Biochemist: The target is a BolA family transcriptional regulator from Alphaproteobacteria.

Target sequence: MNRDSRKERIEKTLQSFFSPKLLIVRDDSKKHEGHNQIGEHEKETHFYIQMRLNDHKTTNKVNLHRKVYSLLNSEFSSGLHALELDIKSI

Starting minibinder: MLEFVLKIGDYEFYLEYEEIDGNRRYSFFALDDDGEPVYMVASNDEEEIMLYVYKTKKKIIRELERRKQ

The two are predicted to dock like this:
Amino acid sequence: MNRDSRKERIEKTLQSFFSPKLLIVRDDSKKHEGHNQIGEHEKETHFYIQMRLNDHKTTNKVNLHRKVYSLLNSEFSSGLHALELDIKSI
Amino acid sequence: MLEFVLKIGDYEFYLEYEEIDGNRRYSFFALDDDGEPVYMVASNDEEEIMLYVYKTKKKIIRELERRKQ
Repeated sequence: MNRDSRKERIEKTLQSFFSPKLLIVRDDSKKHEGHNQIGEHEKETHFYIQMRLNDHKTTNKVNLHRKVYSLLNSEFSSGLHALELDIKSI
Repeated sequence: MLEFVLKIGDYEFYLEYEEIDGNRRYSFFALDDDGEPVYMVASNDEEEIMLYVYKTKKKIIRELERRKQ
């Protein structure tokens, strides 16, 4: 039983649900390494996600962001501290 | 539910709170006047989310000034 990294789990989840034209999942945890509240055992705590969807399907983007957060609830419960989203239609 | 925080030019900032496993998740949305999100971030840490709000405020102000020129 293999355990994917958080990066891989996020990529898989978002690719499966949204089928985006572009998906970039970037682990930004190193930018916060000097921050006092991050423990030595906490990895993959901060992510940046860039996602580009079909320009024809205009969806309420607030609901899209809520859906992304909802799909990743288990990650927020298991160590994901912060997630920046850049979601646009092409 | 989205809670209005402030307006900068044509952009409106909103926060939303949810509980996950007894901890809060703060979601920040910066929307333009068409209701389109131009920046989104979520964090388990209230102080961290306010830093993201501040950073986004600065980015929007800079973009608005560049577009005026």

Structural biologist: Every structure and outcome here is a computer prediction, with nothing measured at the bench.

Biochemist: The first variant is P37V/Y39V. The binder's loop residue P37 rests against target K61, and its strand residue Y39 hydrogen-bonds to target E84. What happens?

Structural biologist: The pair is expected to help, so it becomes the parent for the next variant. V37 touches both K61 and H65 on the target helix, while V39 only grazes E84. Wider helix contact may outweigh the lost hydrogen bond, though neither substitution can be credited alone.

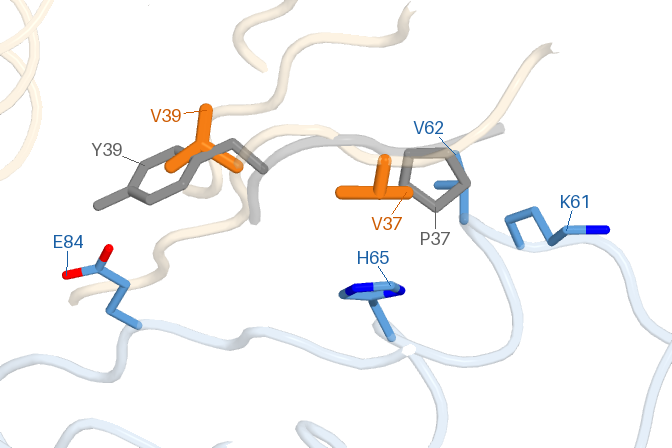
P37V/Y39V beside target K61, V62, H65 and E84, with old side chains gray, new ones orange and target residues blue. In every panel, a dashed line is a polar contact in that particular model; the text follows the consensus of the predictions, so the two can differ.

Biochemist: Next is F29L/A42K. Binder F29 lies against target V62, while A42 sits on target Y69 and pairs backbones with L83.

Structural biologist: This is predicted to be very damaging, and no reliable bound arrangement emerges. A long, charged lysine may not fit where alanine meets Y69, but losing the aromatic ring could also matter.

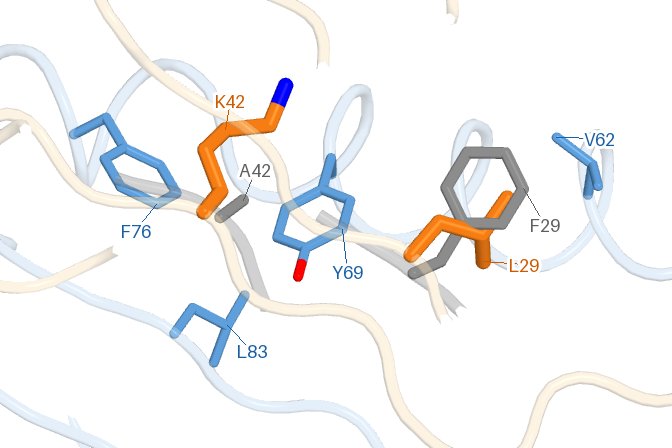
A42K/F29L with target V62, Y69, F76 and L83.

Biochemist: What about E3K/F29Y? Binder E3 forms a salt bridge with target R66, and F29 touches target V62.

Structural biologist: These are expected to help greatly, and both carry forward. K3 has no lasting target contact, Y29 stays on V62, and the backbone at binder positions 40 and 42 gains hydrogen bonds to target Y69. The binder may sit better overall, though the contacts don't show which substitution is responsible.

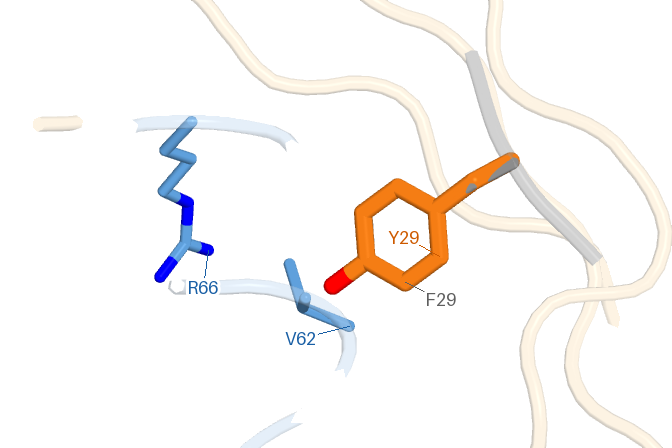
F29Y with target V62 and R66.

Biochemist: In V41S/N44M, binder V41 starts against target E84, and loop residue N44 hydrogen-bonds to the backbone of target F76.

Structural biologist: The combination is predicted to be tolerated, without improving on the parent, which stays. S41 bonds to target L83's backbone, and M44 lies against F76 and H81. These gains may offset the lost backbone bonds to target Y69.

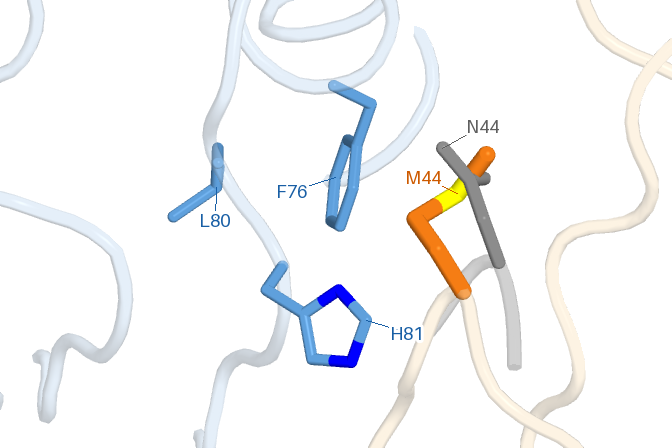
N44M with target F76, L80 and H81.

Biochemist: And F28L? That binder strand residue has no persistent contact with the target.

Structural biologist: It is predicted to be very harmful. L28 makes no steady contact either, yet binder positions 40 and 42 lose their backbone bonds to target Y69. Neighboring strand residues point in opposite directions, so F28 may support the binder's core behind the binding face.

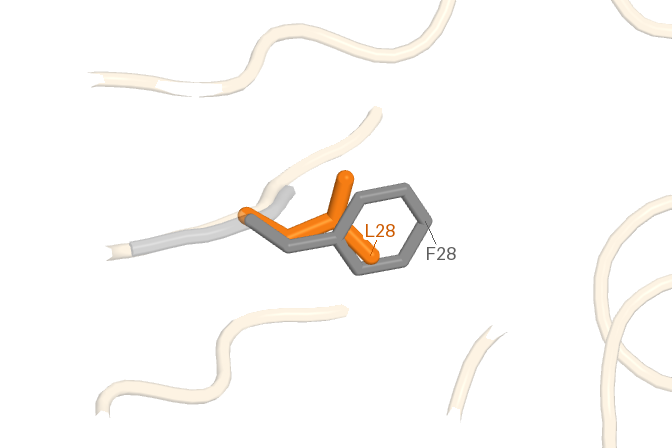
F28L, with no target residue near enough to draw.

Biochemist: E36D shortens an acidic residue in a binder loop that leans on target K61.

Structural biologist: That is predicted to be harmless but no better, so the parent keeps E36. D36 forms a salt bridge with K61, which perhaps adds little because water competes for exposed charges.

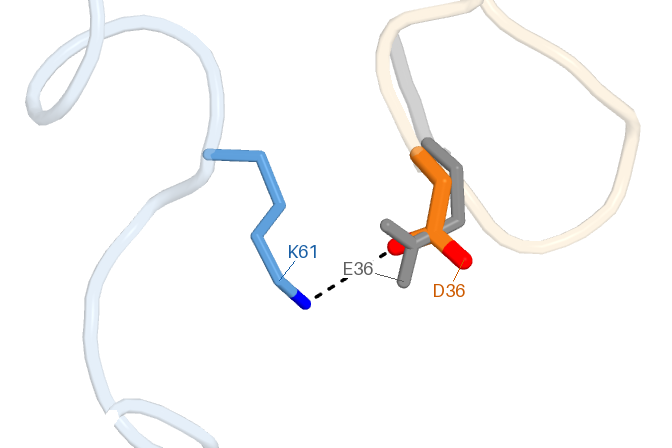
E36D with target K61.

Biochemist: Now R25G/Y29R. Binder R25 lies across target Y69 and F76, hydrogen-bonding to N73 and Y69's backbone. Y29 contacts target V62.

Structural biologist: Together they are expected to hurt badly, and the complex has no trustworthy predicted arrangement. Glycine removes a well-connected side chain and tends to destabilize strands, while arginine brings charge toward nonpolar V62. Either could be responsible.

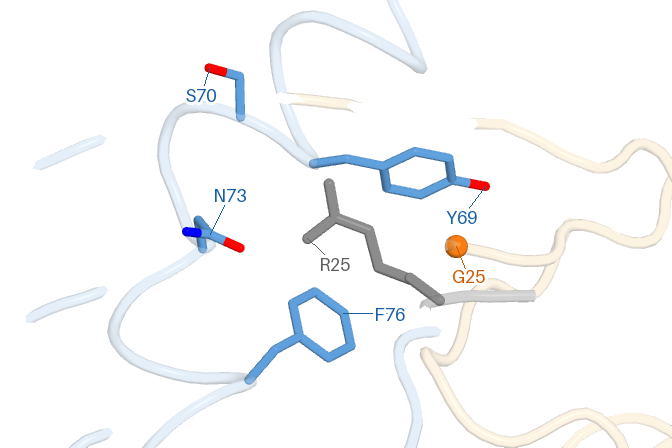
R25G with target Y69, S70, N73 and F76.

Biochemist: How does A30V fare? Binder A30 is another strand residue without steady target contact.

Structural biologist: The prediction is that it is harmful. V30 makes no regular contact itself, but binder V37 leaves target V62, and V39 leaves target E84. The extra bulk may shift the binder's sheet, although the contacts give no direct explanation.

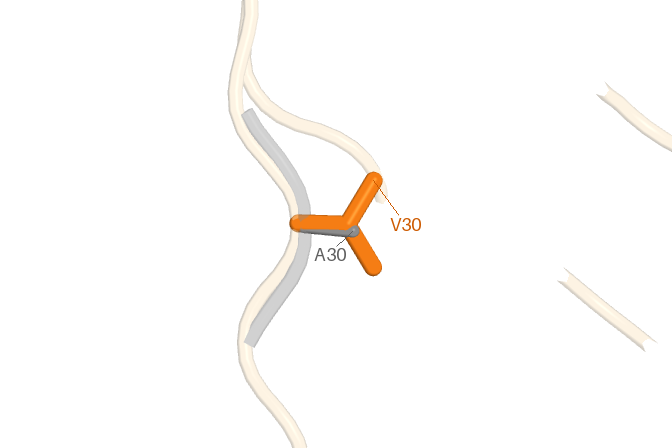
A30V, with no target residue within drawing range.

Biochemist: R25H changes only the binder arginine that spans target Y69, N73 and F76.

Structural biologist: Histidine is predicted to be severely damaging. It still touches those residues and hydrogen-bonds to N73, but the bond to Y69's backbone disappears, as do contacts from binder M40 to Y69. Arginine's reach and flat, charged tip probably suit this aromatic patch better.

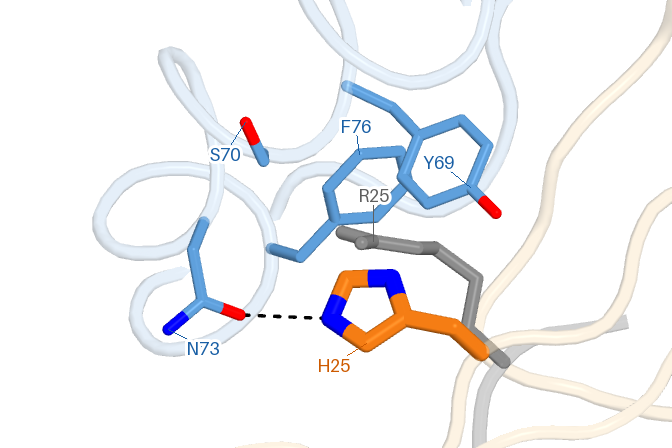
R25H with target Y69, S70, N73 and F76.

Biochemist: Consider V37P/E48L. Binder V37 covers target K61, V62 and H65. E48, on the binder's helix, hydrogen-bonds to target H46 and touches H81 and A82.

Structural biologist: This variant is expected to hurt considerably. P37 only brushes H65, and L48 scarcely reaches H81. Leucine cannot replace glutamate's hydrogen bond, so contacts thin out at both ends of the interface, and both losses may contribute.

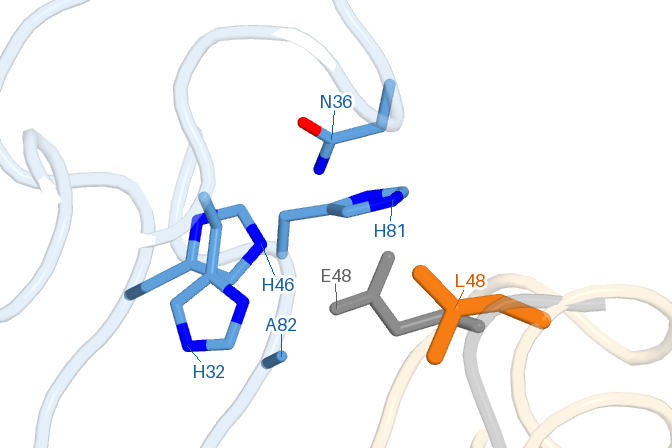
E48L with target H32, N36, H46, H81 and A82.

Biochemist: With M1W/Y29D, binder M1 begins against target R66, and Y29 against target V62.

Structural biologist: The result is predicted to be highly damaging. W1 keeps the R66 contact, but D29 hardly meets V62, and binder V37 loses it too. A short, charged side chain is probably a poor cover for valine, though tryptophan's role isn't separable.

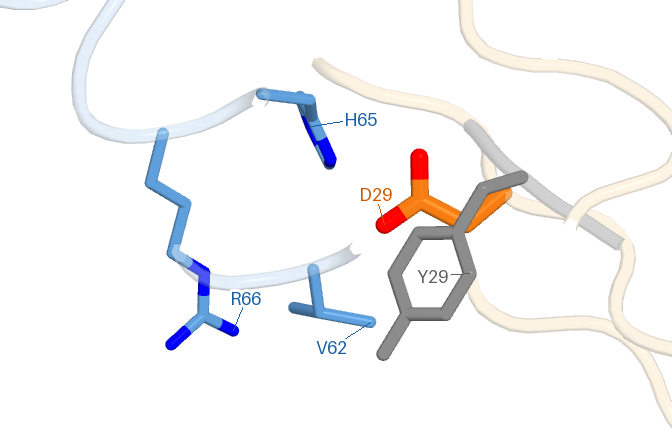
Y29D with target V62, H65 and R66.

Biochemist: What does M40Q do? Binder M40 rests on target H65 and Y69, and its backbone bonds to Y69 and L85.

Structural biologist: It is expected to hurt. Q40 keeps the backbone pairing with L85 and hydrogen-bonds to Y69, but binder V37, V39 and A42 all lose contacts. A long polar side chain may gain its bond at the expense of its neighbors' fit.

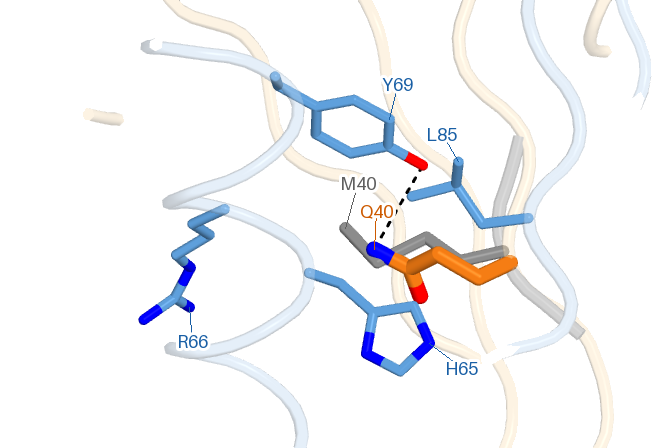
M40Q with target H65, R66, Y69 and L85.

Biochemist: Then comes V37L/D45Q. Binder V37 meets target K61, V62 and H65, while loop residue D45 lies against target H81.

Structural biologist: This pair is predicted to be harmful. L37 keeps valine's partners, but Q45 largely withdraws from H81, and binder R25 no longer lies against target Y69. Either a bulkier loop residue or the lost negative charge might disturb the fit.

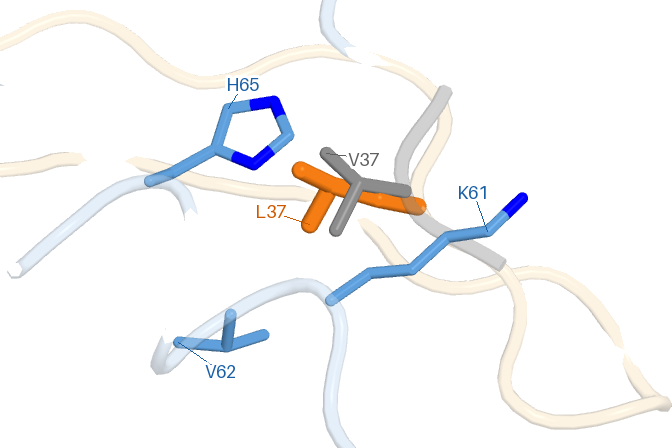
V37L with target K61, V62 and H65.

Biochemist: M40Y puts a ring where the binder's methionine meets target H65 and Y69.

Structural biologist: Tyrosine is predicted to be tolerated, with no clear gain, so the parent is unchanged. Y40 contacts target H65, R66 and L85. Target Y69 finds new binder hydrogen-bond partners, while binder R25 loses contact with target F76. It looks like an even trade.

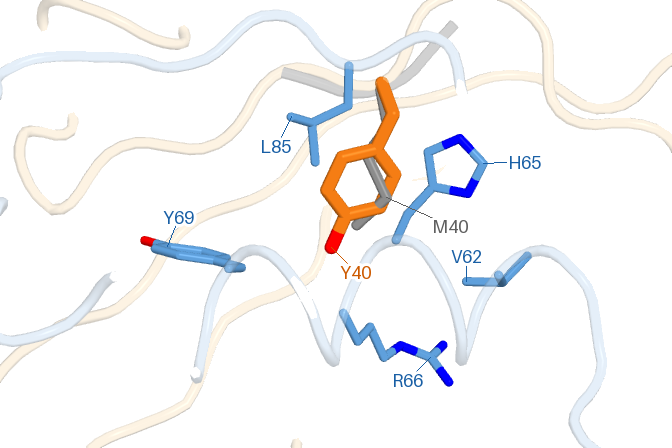
M40Y with target V62, H65, R66, Y69 and L85.

Biochemist: How about V41I/R67Q? Binder V41 touches target E84, and helix residue R67 sits near the similarly charged target K88.

Structural biologist: They are expected to hurt substantially. I41 still touches E84 and Q67 has no stable contact, while binder V37, V39 and M40 lose interactions. Removing charge repulsion ought to be favorable, so the local contacts don't explain this.

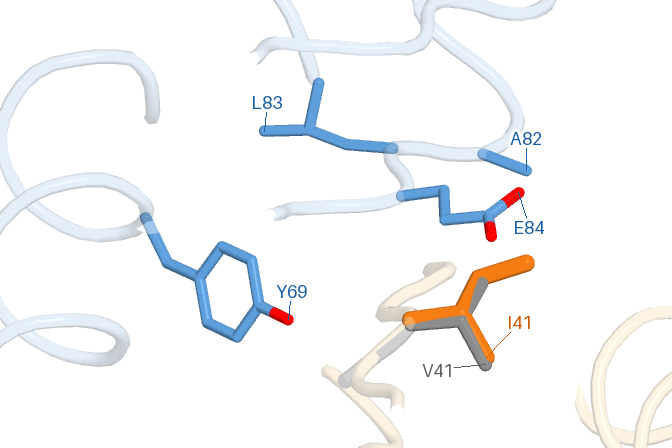
V41I with target Y69, A82, L83 and E84.

Biochemist: Next, V37T/Y52Q. Binder V37 sits on target K61, V62 and H65, and helix residue Y52 both touches and hydrogen-bonds to target E84.

Structural biologist: That is predicted to be strongly harmful. T37 only skims K61 and V62, and Q52 loses steady target contact. Threonine resembles valine in shape, so its polarity may be unwelcome, but the missing tyrosine could matter as much.

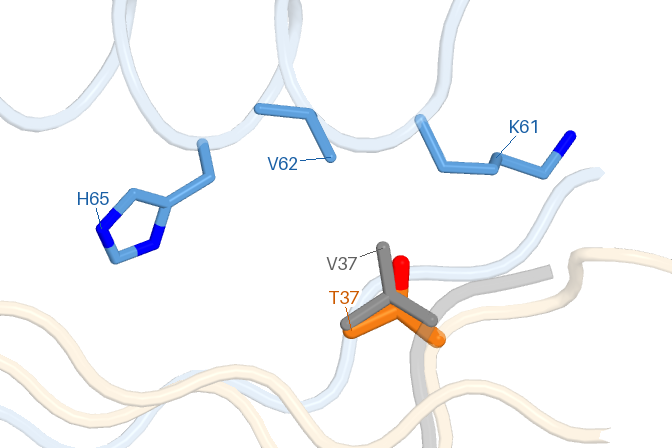
V37T with target K61, V62 and H65.

Biochemist: N44D/R67D introduces acidic residues. Binder N44 bonds to target F76's backbone, and R67 is near target K88.

Structural biologist: These substitutions are predicted to be very damaging. D44 engages target H81 instead of F76, and D67 forms no lasting salt bridge. Aspartate cannot donate asparagine's hydrogen bond, but the earlier variant with methionine there is tolerated, so added charge or losing R67 seems a likelier cause.

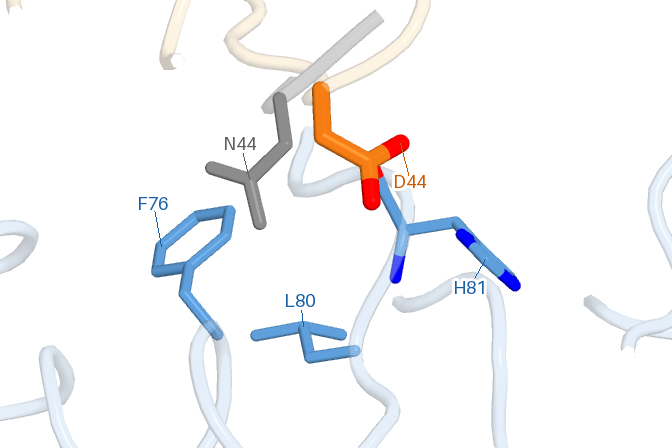
N44D with target F76, L80 and H81.

Biochemist: M40S shrinks the binder side chain lying against target H65 and Y69. What is the outcome?

Structural biologist: Serine is predicted to be advantageous, and this becomes the parent. S40 hydrogen-bonds to both residues and keeps the backbone pairing with target L85, while binder Y29 now reaches H65 and Y69 too. Given the glutamine and tyrosine results, the benefit probably comes from combining a hydroxyl with a size that leaves room for Y29.

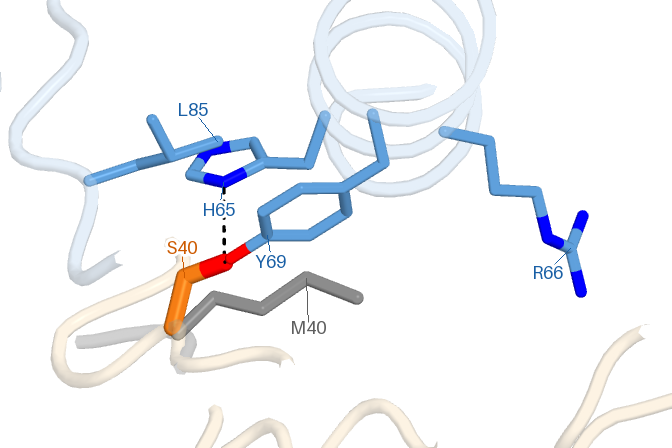
M40S with target H65, R66, Y69 and L85.

Biochemist: And E36D/Y52F? In this parent, binder E36 only grazes target K61, and Y52 lightly touches target H32 and E84.

Structural biologist: The pair is expected to hurt, so it is not kept. D36 makes a salt bridge with K61 and F52 rests on E84, but binder Y29 loses target Y69. E36D alone is harmless in the earlier parent, which points tentatively to the missing hydroxyl at 52.

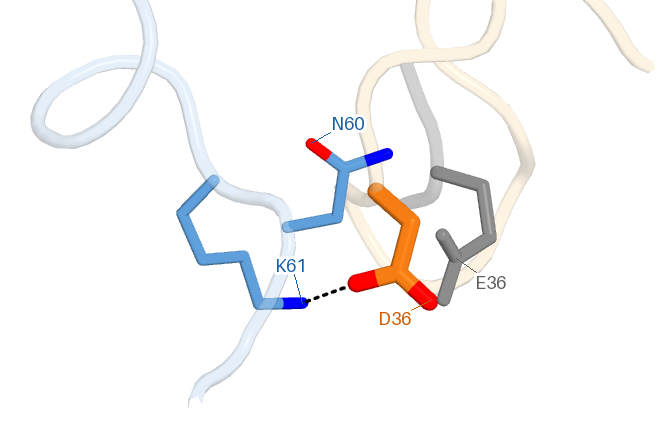
E36D with target N60 and K61.

Biochemist: Which design comes out best overall?

Structural biologist: The one carrying E3K/F29Y/P37V/Y39V/M40S. Together these are expected to help greatly relative to the start, and the interface is predicted with confidence.

Final sequence: MLKFVLKIGDYEFYLEYEEIDGNRRYSFYALDDDGEVVVSVASNDEEEIMLYVYKTKKKIIRELERRKQ

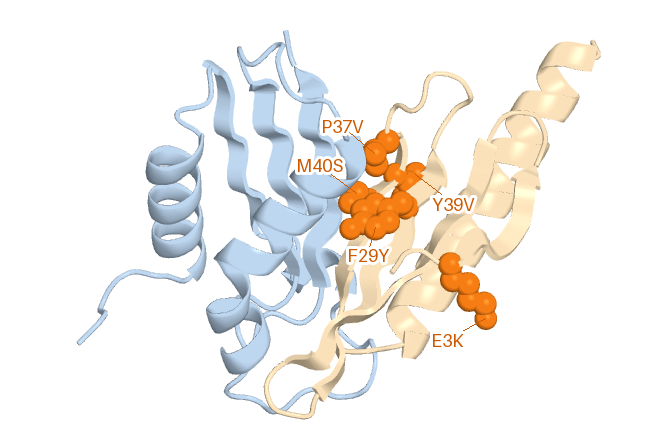
The final complex, with the target pale blue, the binder pale orange and side chains that differ from the start as orange spheres.

Biochemist: So what does this target want from a binder?

Structural biologist: The predictions favor a binder strand, running through positions 40 to 44, that pairs backbones with target L85, L83 and H81, while side chains cover the neighboring target helix. On the binder, they favor small, polar serine at 40 for target H65 and Y69, and arginine at 25 across target Y69, N73 and F76. The best design also has tyrosine at 29 and valine at 37 around target V62 and H65, alanine at 42 against Y69, and glutamate at 48 bonding to target H46 and H81. The evidence for those comes from combined substitutions, so it is less certain.

The predictions argue against histidine at binder position 25, glutamine at 40, and changes such as F28L or A30V that may disturb the supporting sheet. More tentatively, they disfavor charge at 29, 42 or 44, and replacing Y52 or R67. Adding a salt bridge to target K61 brings no predicted gain.